Reshaping a nanobody against a crayfish and lobster group methyltransferase-like protein

The target is methyltransferase-like protein 27-like from Astacidea, possibly a single domain of it: MFTDTYDVVVVSGAMCEGHVPVRGIDDMVRVTKPGGLVVISMRLEFLETVEEYRNRLEPHMNQLEQKGVWHKVARTVVPGYYCGKEGVVFSYRVV

The starting binder is a 124-residue nanobody: QVQLVESGGGLVQAGDSLTLSCAASGRTDGIVEQGWFRQHPGKEREFVASIEVVGDTTYYADSVKGRFTISRDDVKNMVYLQMNSLKPEDTAVYYCAARVPLPDFGRIKFKTYWGQGTQVTVSS

Predicted starting complex, target first:
Amino acid sequence: MFTDTYDVVVVSGAMCEGHVPVRGIDDMVRVTKPGGLVVISMRLEFLETVEEYRNRLEPHMNQLEQKGVWHKVARTVVPGYYCGKEGVVFSYRVV
Amino acid sequence: QVQLVESGGGLVQAGDSLTLSCAASGRTDGIVEQGWFRQHPGKEREFVASIEVVGDTTYYADSVKGRFTISRDDVKNMVYLQMNSLKPEDTAVYYCAARVPLPDFGRIKFKTYWGQGTQVTVSS
């Protein structure tokens, strides 16, 4: 069944104010078994307003995919994530 | 946010084949896994088969391995269950399911969306 088929690494809220640097993504991949799912959620606006992430976070995620390290499953904008602000959920499957 | 609609159920003879279909609509871009469950009269739902979105890795319950095949059509947002060599014990209501990770107060919870079910009856 869904819950028993792969490891899941969940990171939520840690991608704010530069608390987790972009290279922290590499650690998430490293600790996730092949076939496991990495799920990251954060405020959507931080992709543009936080200097650590602006023009860095999503390009790094894409670079890892180009290298065959993981595959993008979803990028979903969600309402009501934080005080009426939109969030984004990234889902990636480790190879 | 995700609506699932099954079709293709019916009455068949033992040994026959049947294909179930599941149409997904709504906010389907967040789905990470889709699958089929079934429920026999008076019993709990049991897992039948699932398929991961991207990479298309499949999983099967032991009771259906070699007889059932799950597949996806991403363009049409369809999931299929091909059921071959059907037996009377395959008689059940079959449910389509989709798993979506959603944020929940600083955490991620996986929500399962269910269809309404489609009856499959296999007579001897």

The site is a largely hydrophobic set of target strands, including Val8, Val10, Leu37, Val39 and Val73, with polar residues such as Tyr6, Ser12 and Arg93 and a loop at the N-terminus carrying Met1 and Phe2. All three of the nanobody's binding loops, CDR1 to CDR3, reach it, as does part of the framework. Residues are numbered sequentially along each chain, without an antibody numbering scheme.

Every structure and every effect of a sequence change described here comes from computation, with nothing measured. Each trial makes swaps in the binder and is compared with the incumbent, the best design so far.

1. What does Gly30Thr/Thr57Arg do to the starting design? Result: a large predicted loss. Gly30 in CDR1 only grazes target Ala74 and Thr76, and Thr57 in CDR2 has no consistent partner. The variant cannot be placed reliably, so its contacts offer no explanation. Threonine may restrict a backbone that needs glycine's flexibility, but the new arginine could also be responsible.

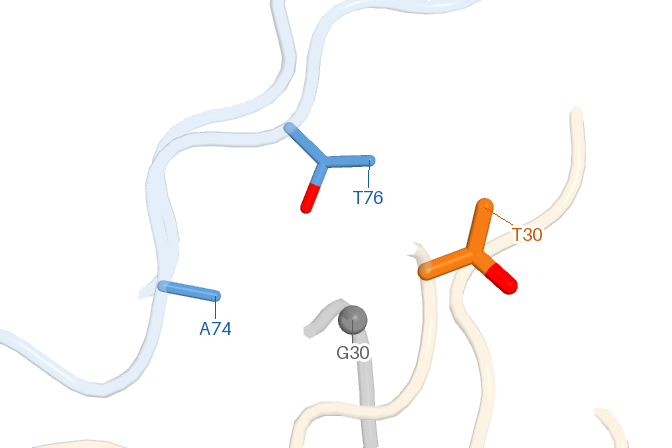
Gly30Thr beside target Ala74 and Thr76, with the old side chain in gray, the new one in orange and target residues in blue. In every panel, a dashed line is a polar contact in that particular model; only those that persist from model to model count as bonds in the text.

2. How does Gly30Ser/Arg99Lys fare? Result: the pair is expected to hurt badly. In CDR3, Arg99 lies against target Phe2 and hydrogen-bonds to target Tyr6. Lysine keeps the charge but lacks arginine's flat, branched tip. No dependable complex emerges, and with Gly30 replaced again, suspicion falls on that position without settling the matter.

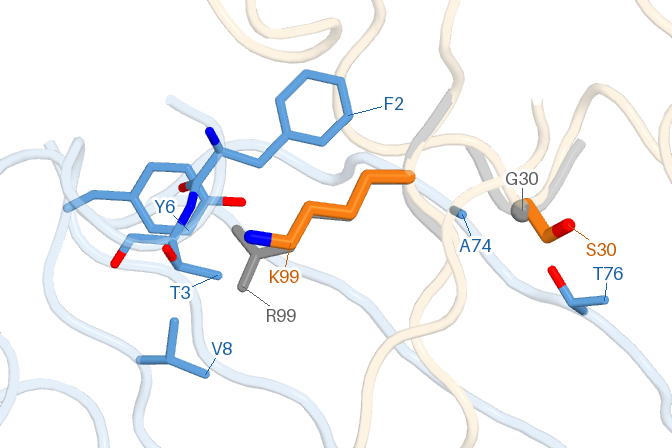
Arg99Lys and Gly30Ser overlaid on the incumbent's pose, with target Phe2, Tyr6, Ala74 and Thr76.

3. What about Gln34Phe/Ile108Met? Result: this is computed to be unfavorable, though less severely than the previous pairs. Gln34 in CDR1 brushes target Phe2, while Ile108 in CDR3 rests on target Val10 and Val39. The variant's placement is uncertain. Flexible methionine may fit the valines less snugly, or the new ring may crowd its neighbors.

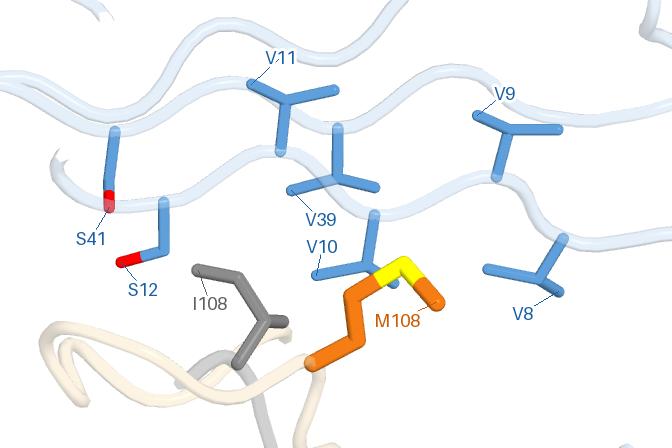
Ile108Met overlaid on the incumbent's pose, near target Val10, Ser12 and Val39.

4. What happens in CDR3 with Pro103Leu/Phe110Val? Result: the swaps are strongly unfavorable in the computation. Pro103 nestles against target Val78, Tyr81 and Val89, and Phe110 covers target Val8 and Leu37. Both replacements remain hydrophobic, yet no clear binding arrangement is predicted. Losing proline's rigidity or phenylalanine's reach could each account for that.

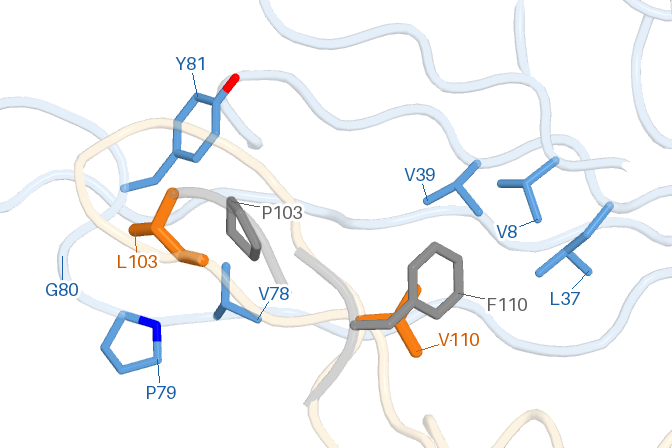
Pro103Leu and Phe110Val overlaid on the incumbent's pose, with target Val8, Leu37, Val78 and Tyr81.

5. How does the design respond to Ser50Leu/Ala97Phe? Result: the predicted loss is large. Ser50 in CDR2 and Ala97 in CDR3 are small residues that both touch target Phe2. With both enlarged, the binder has no trustworthy position. They may have filled the space that the target's ring needs.

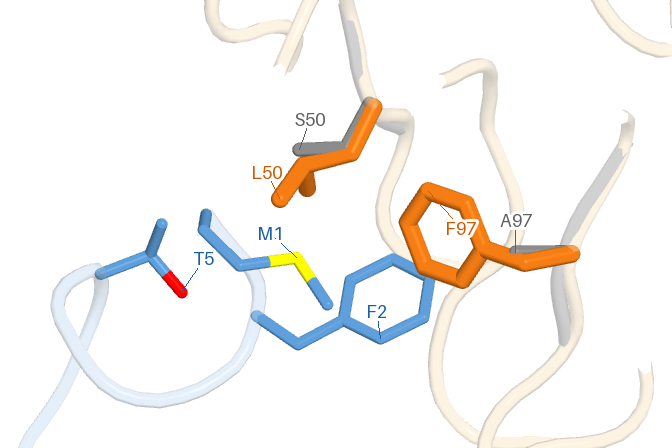
Ser50Leu and Ala97Phe overlaid on the incumbent's pose, around target Met1, Phe2 and Thr5.

6. And Ser50Phe/Gly106Thr? Result: these swaps are expected to hurt considerably. Position 50 again gains bulk beside target Phe2, and CDR3 loses a glycine whose backbone hydrogen-bonds to target Ser12. The variant's contacts cannot be read with confidence. Crowding at position 50 would fit this trial and the previous one, though neither tests it alone.

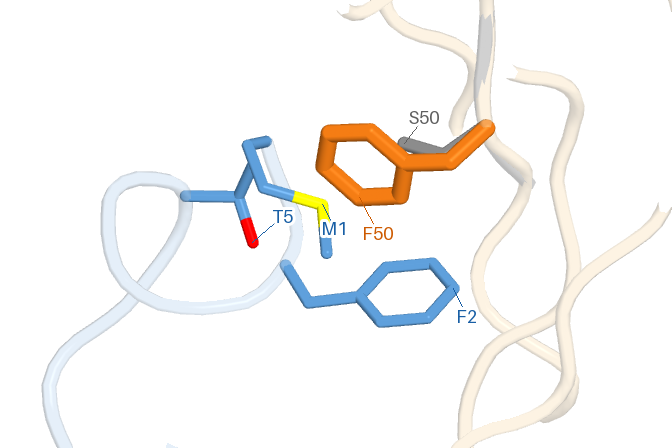
Ser50Phe overlaid on the incumbent's pose, beside target Met1, Phe2 and Thr5.

7. What is the effect of Glu33Leu/Arg99Glu? Result: the pair is computed to be about neutral, and the starting design stays. Glu33 in CDR1 and Arg99 each touch target Phe2 and hydrogen-bond to target Tyr6. Leu33 gives up its hydrogen bond but lies against both rings, while Glu99 keeps the contacts arginine made. A positive charge at 99 therefore seems dispensable, at least in this combination.

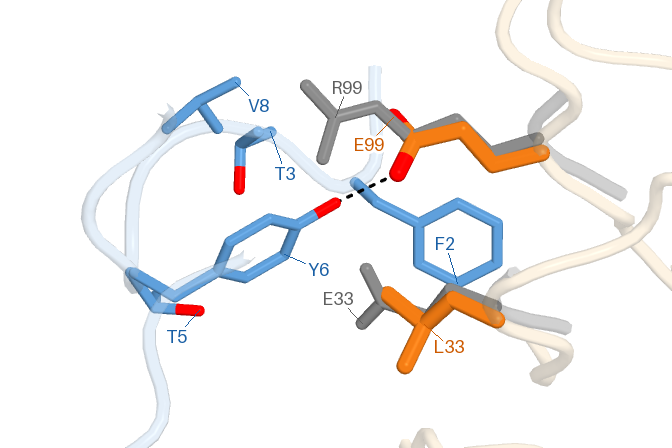
Arg99Glu and Glu33Leu with target Phe2, Tyr6 and Val8.

8. Where does Gly55Ser/Arg99Leu lead? Result: to a large predicted gain, and this variant becomes the incumbent. Leu99 forfeits the hydrogen bond to target Tyr6 but sits against target Met1 as well as Phe2. Ser55 in CDR2 lightly touches target Arg93, where glycine had no regular partner. Elsewhere, binder Phe47 meets target Phe2, binder Glu52 meets target Tyr6, and binder Phe110 reaches target Met1. Leucine plausibly suits the greasy N-terminus better than a charged group that is costly to bury, although Ser55 may share the credit.

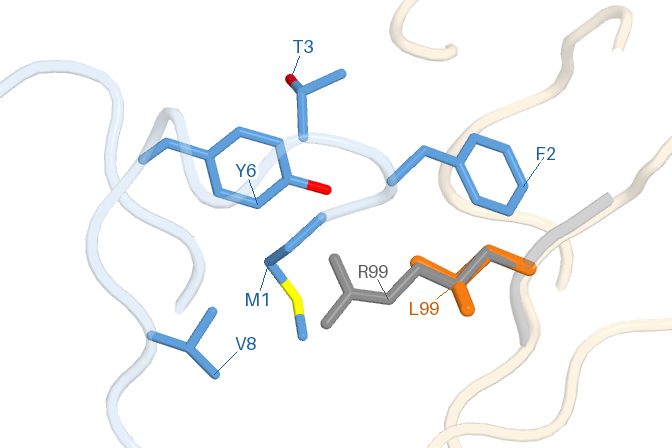
Arg99Leu among target Met1, Phe2, Tyr6 and Val8.

9. What does Val53Asp/Tyr59His do in CDR2? Result: it is computed to be highly unfavorable. Val53 rests on target Val73, whereas Asp53 only skims Val73 and Ala74. Position 59 trades target Thr5 for Arg93, and the whole binder shifts. Binder Val32 slides from target Leu37 and Val73 to Ala74, and binder Phe47 leaves target Phe2. New contacts, including a salt bridge from binder Glu33 to target Arg93, do not compensate. A charge on a hydrophobic patch is one likely cause.

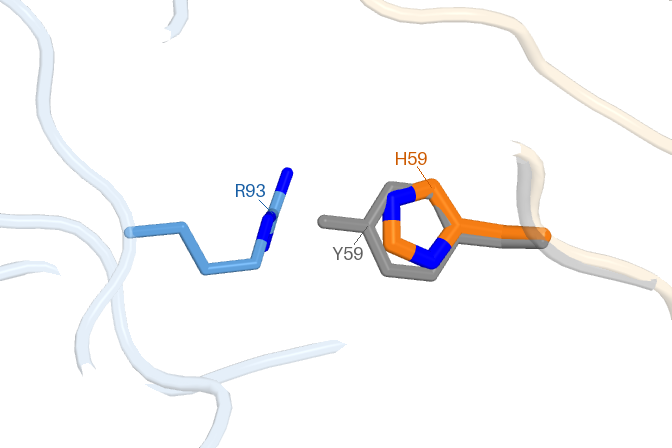
Tyr59His near target Arg93, with the earlier binder overlaid on the new pose.

10. How does Leu99Phe/Phe110Leu, an exchange of two CDR3 side chains, turn out? Result: it is expected to hurt a great deal. In the incumbent, Leu99 touches target Met1 and Phe2, and Phe110 spans target Met1, Val8, Leu37 and Val39. The composition is unchanged, but no convincing complex forms. Shape appears to matter: a ring may be too big at 99, or leucine too small at 110.

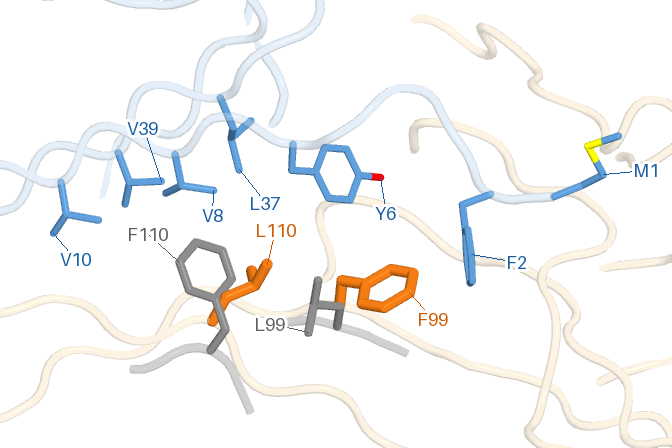
Phe110Leu and Leu99Phe with target Met1, Phe2, Val8, Leu37 and Val39.

11. What comes of Val54Leu/Leu99Tyr? Result: a steep predicted loss. Val54 in CDR2 sits at the margin, just reaching target His71, Lys72 and Val73. The variant's orientation is unresolved. This is another setback involving an aromatic at 99, consistent with limited room beside target Met1 and Phe2, but Leu54 cannot be cleared.

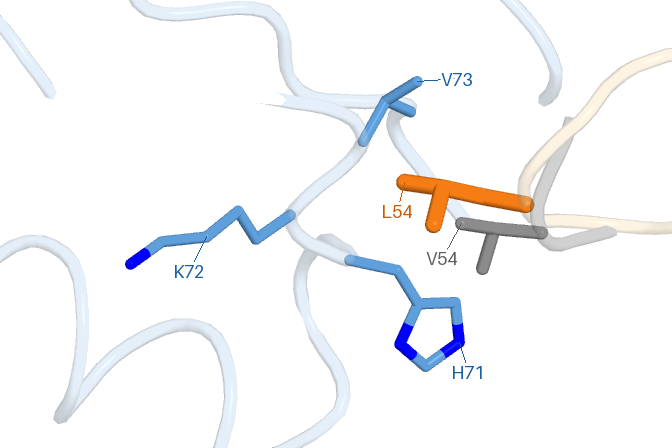
Val54Leu overlaid on the incumbent's pose, beside target His71, Lys72 and Val73.

12. What follows from Asp29Lys/Ser55Tyr? Result: the change is computed to be very unfavorable. Asp29 in CDR1 skirts the target strand from Val73 to Thr76, while Lys29 finds no lasting partner, perhaps repelled by target Arg75. Tyr55 lands on target His71 and Lys72 instead of Arg93, and binder Glu52 loses its contact with target Tyr6. A new aromatic contact does not guarantee a better interface.

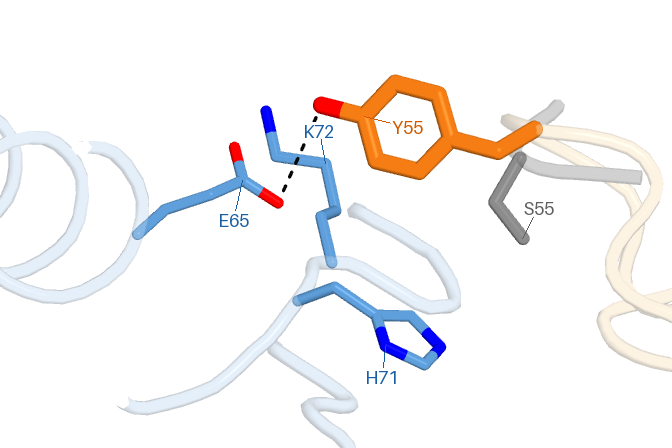
Ser55Tyr near target Glu65, His71 and Lys72, with the earlier binder overlaid on the new pose.

13. How does CDR3 take Gly106Asp/Arg107Ser? Result: the pair is expected to help, a clear gain that makes it the incumbent. The backbone hydrogen bond to target Ser12 passes from Gly106 to Ser107, whose arginine predecessor scarcely touched that residue. Asp106 keeps only a light contact, and binder Ile108 now presses on target Ser12 too. The loop may settle more closely here, though the swaps' contributions cannot be separated.

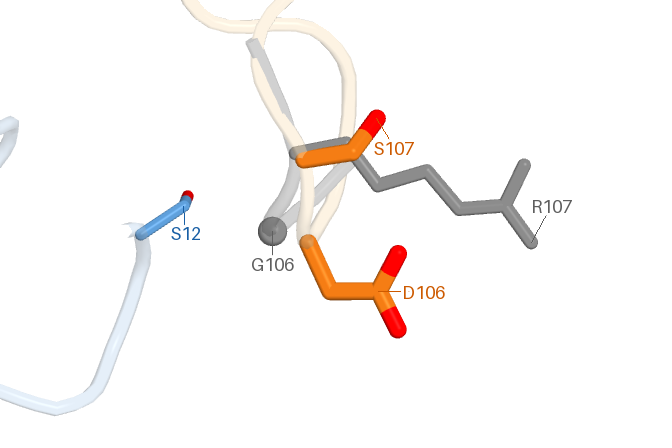
Gly106Asp and Arg107Ser beside target Ser12.

14. What does Val54Ile/Phe110Ala bring? Result: a heavy predicted loss, with no reliable placement. Isoleucine adds a little bulk near target His71, Lys72 and Val73, while alanine removes the ring covering target Val8, Leu37 and Val39. Valine, leucine and alanine at 110 have all appeared in much poorer designs. That suggests the ring matters, although each came with another swap.

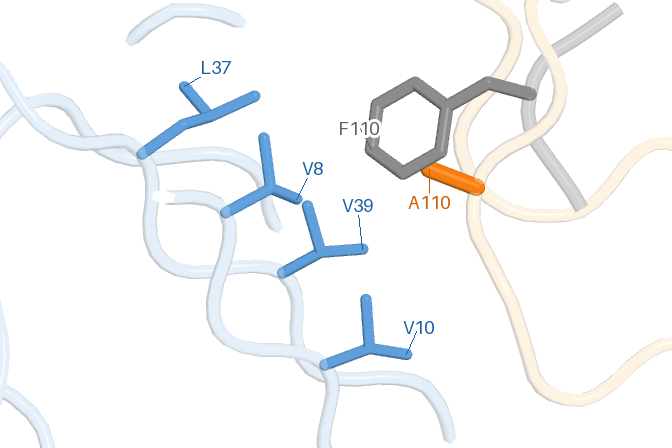
Phe110Ala facing target Val8, Val10, Leu37 and Val39.

15. How about Gly35Leu/Ile108Phe? Result: this is expected to hurt substantially. Gly35 in CDR1 lies just within reach of target Phe2, and Ile108 now fits against target Val10, Ser12, Val39 and Ser41. The model cannot dock the variant with any certainty. Either enlargement could overfill a close fit.

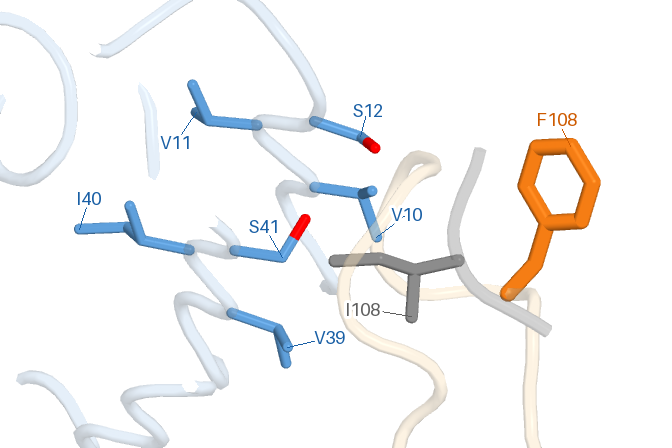
Ile108Phe overlaid on the incumbent's pose, with target Val10, Ser12, Val39 and Ser41.

16. What do the CDR1 swaps Asp29Thr/Ile31Leu do? Result: they are computed to be sharply unfavorable. In this incumbent Asp29 rests on target Thr76, and Ile31 makes glancing contact with target Val73. The variant has no well-defined pose, and these modest contacts do not explain so large an effect. A change in loop shape is possible.

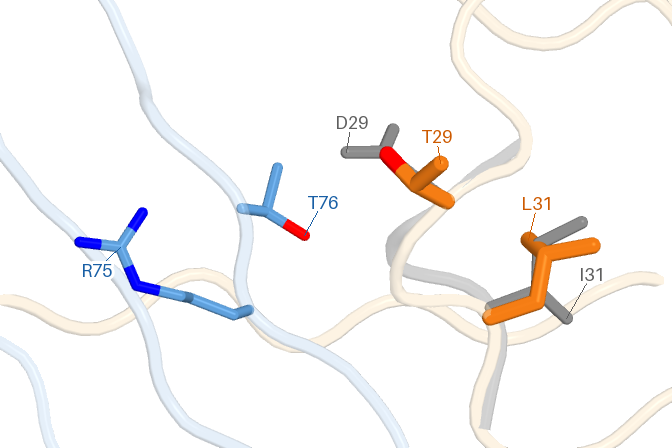
Asp29Thr and Ile31Leu overlaid on the incumbent's pose, beside target Arg75 and Thr76.

17. What is the outcome of Glu33Asp/Ala97Arg? Result: the prediction is a major loss. Glu33 lies against target Phe2 and Tyr6 and hydrogen-bonds to the latter, which shorter aspartate may struggle to reach. Arginine brings bulk and charge to where Ala97 meets target Phe2. Without a credible structure for the variant, both explanations remain open.

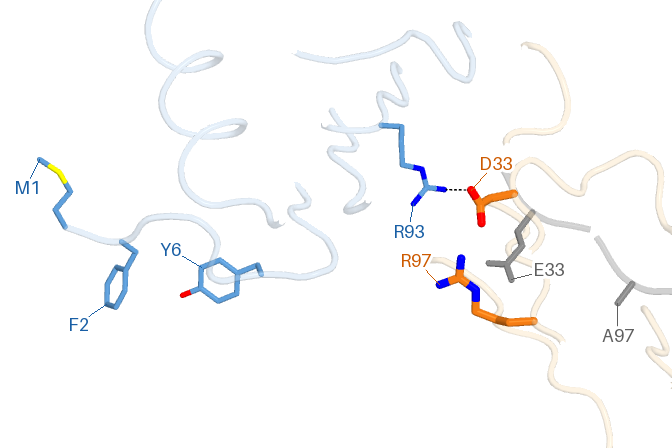
Glu33Asp and Ala97Arg with target Met1, Phe2, Tyr6 and Arg93.

18. How does Gly35Leu/Asp106Lys compare? Result: it is expected to hurt severely. Leucine again replaces the glycine near target Phe2, and lysine reverses the charge next to target Ser12. The binder's position is again indeterminate. Leu35 is shared with trial 15, making it a reasonable suspect, though Lys106 may contribute.

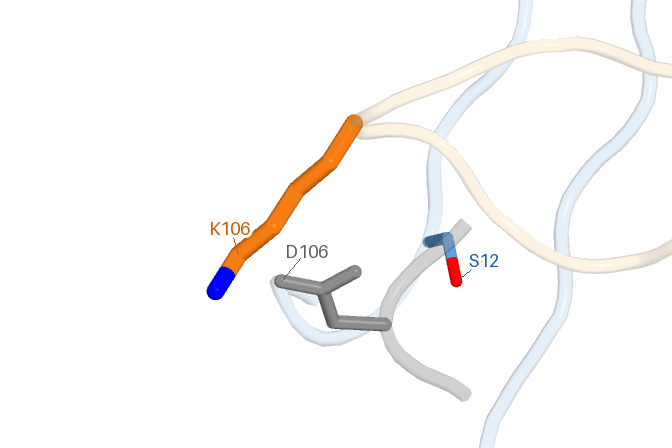
Asp106Lys overlaid on the incumbent's pose, beside target Ser12.

The best design overall is the one from trial 13, carrying Gly55Ser/Arg99Leu/Gly106Asp/Arg107Ser. Its interface is confidently modelled and is a large predicted gain over the start.

Its sequence is: QVQLVESGGGLVQAGDSLTLSCAASGRTDGIVEQGWFRQHPGKEREFVASIEVVSDTTYYADSVKGRFTISRDDVKNMVYLQMNSLKPEDTAVYYCAALVPLPDFDSIKFKTYWGQGTQVTVSS

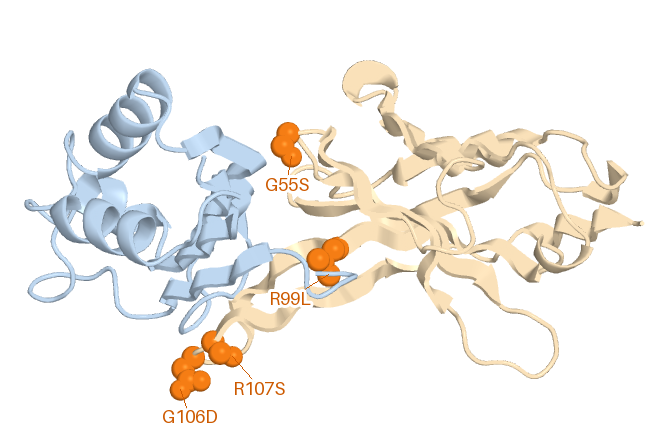
The whole final complex, with the target in pale blue, the binder in pale orange and side chains that differ from the start as orange spheres.

What does this target want from a binder? The predictions favor a close hydrophobic fit around target Phe2, supplied by binder Phe37, Phe47, Ala97, Leu99 and Thr112, with a medium aliphatic side chain at 99 and small residues at 35, 50 and 97. Across the strands, they favor branched Ile108 on target Val10 and Val39, aromatic Phe110 on target Val8, Leu37 and Val39, and Pro103 against target Val78, Tyr81 and Val89. Binder Val32 and Val53 provide nonpolar cover for target Val73.

Polar contacts complete the modelled interface. Binder Glu52 forms a salt bridge with target Arg93, binder Arg27 hydrogen-bonds to the backbone of target Val77, and binder Glu33 bonds to target Tyr6, although that bond may be replaceable. Near target Ser12, the predictions favor Asp106 together with Ser107, which makes a backbone hydrogen bond.

They argue against added bulk around target Phe2, an aromatic at 99, a smaller residue at 110, a charge at 53, and replacing binder Asp29 or Gly30. Because every trial pairs its swaps, these are inferences from combinations, and none establishes that a design really binds.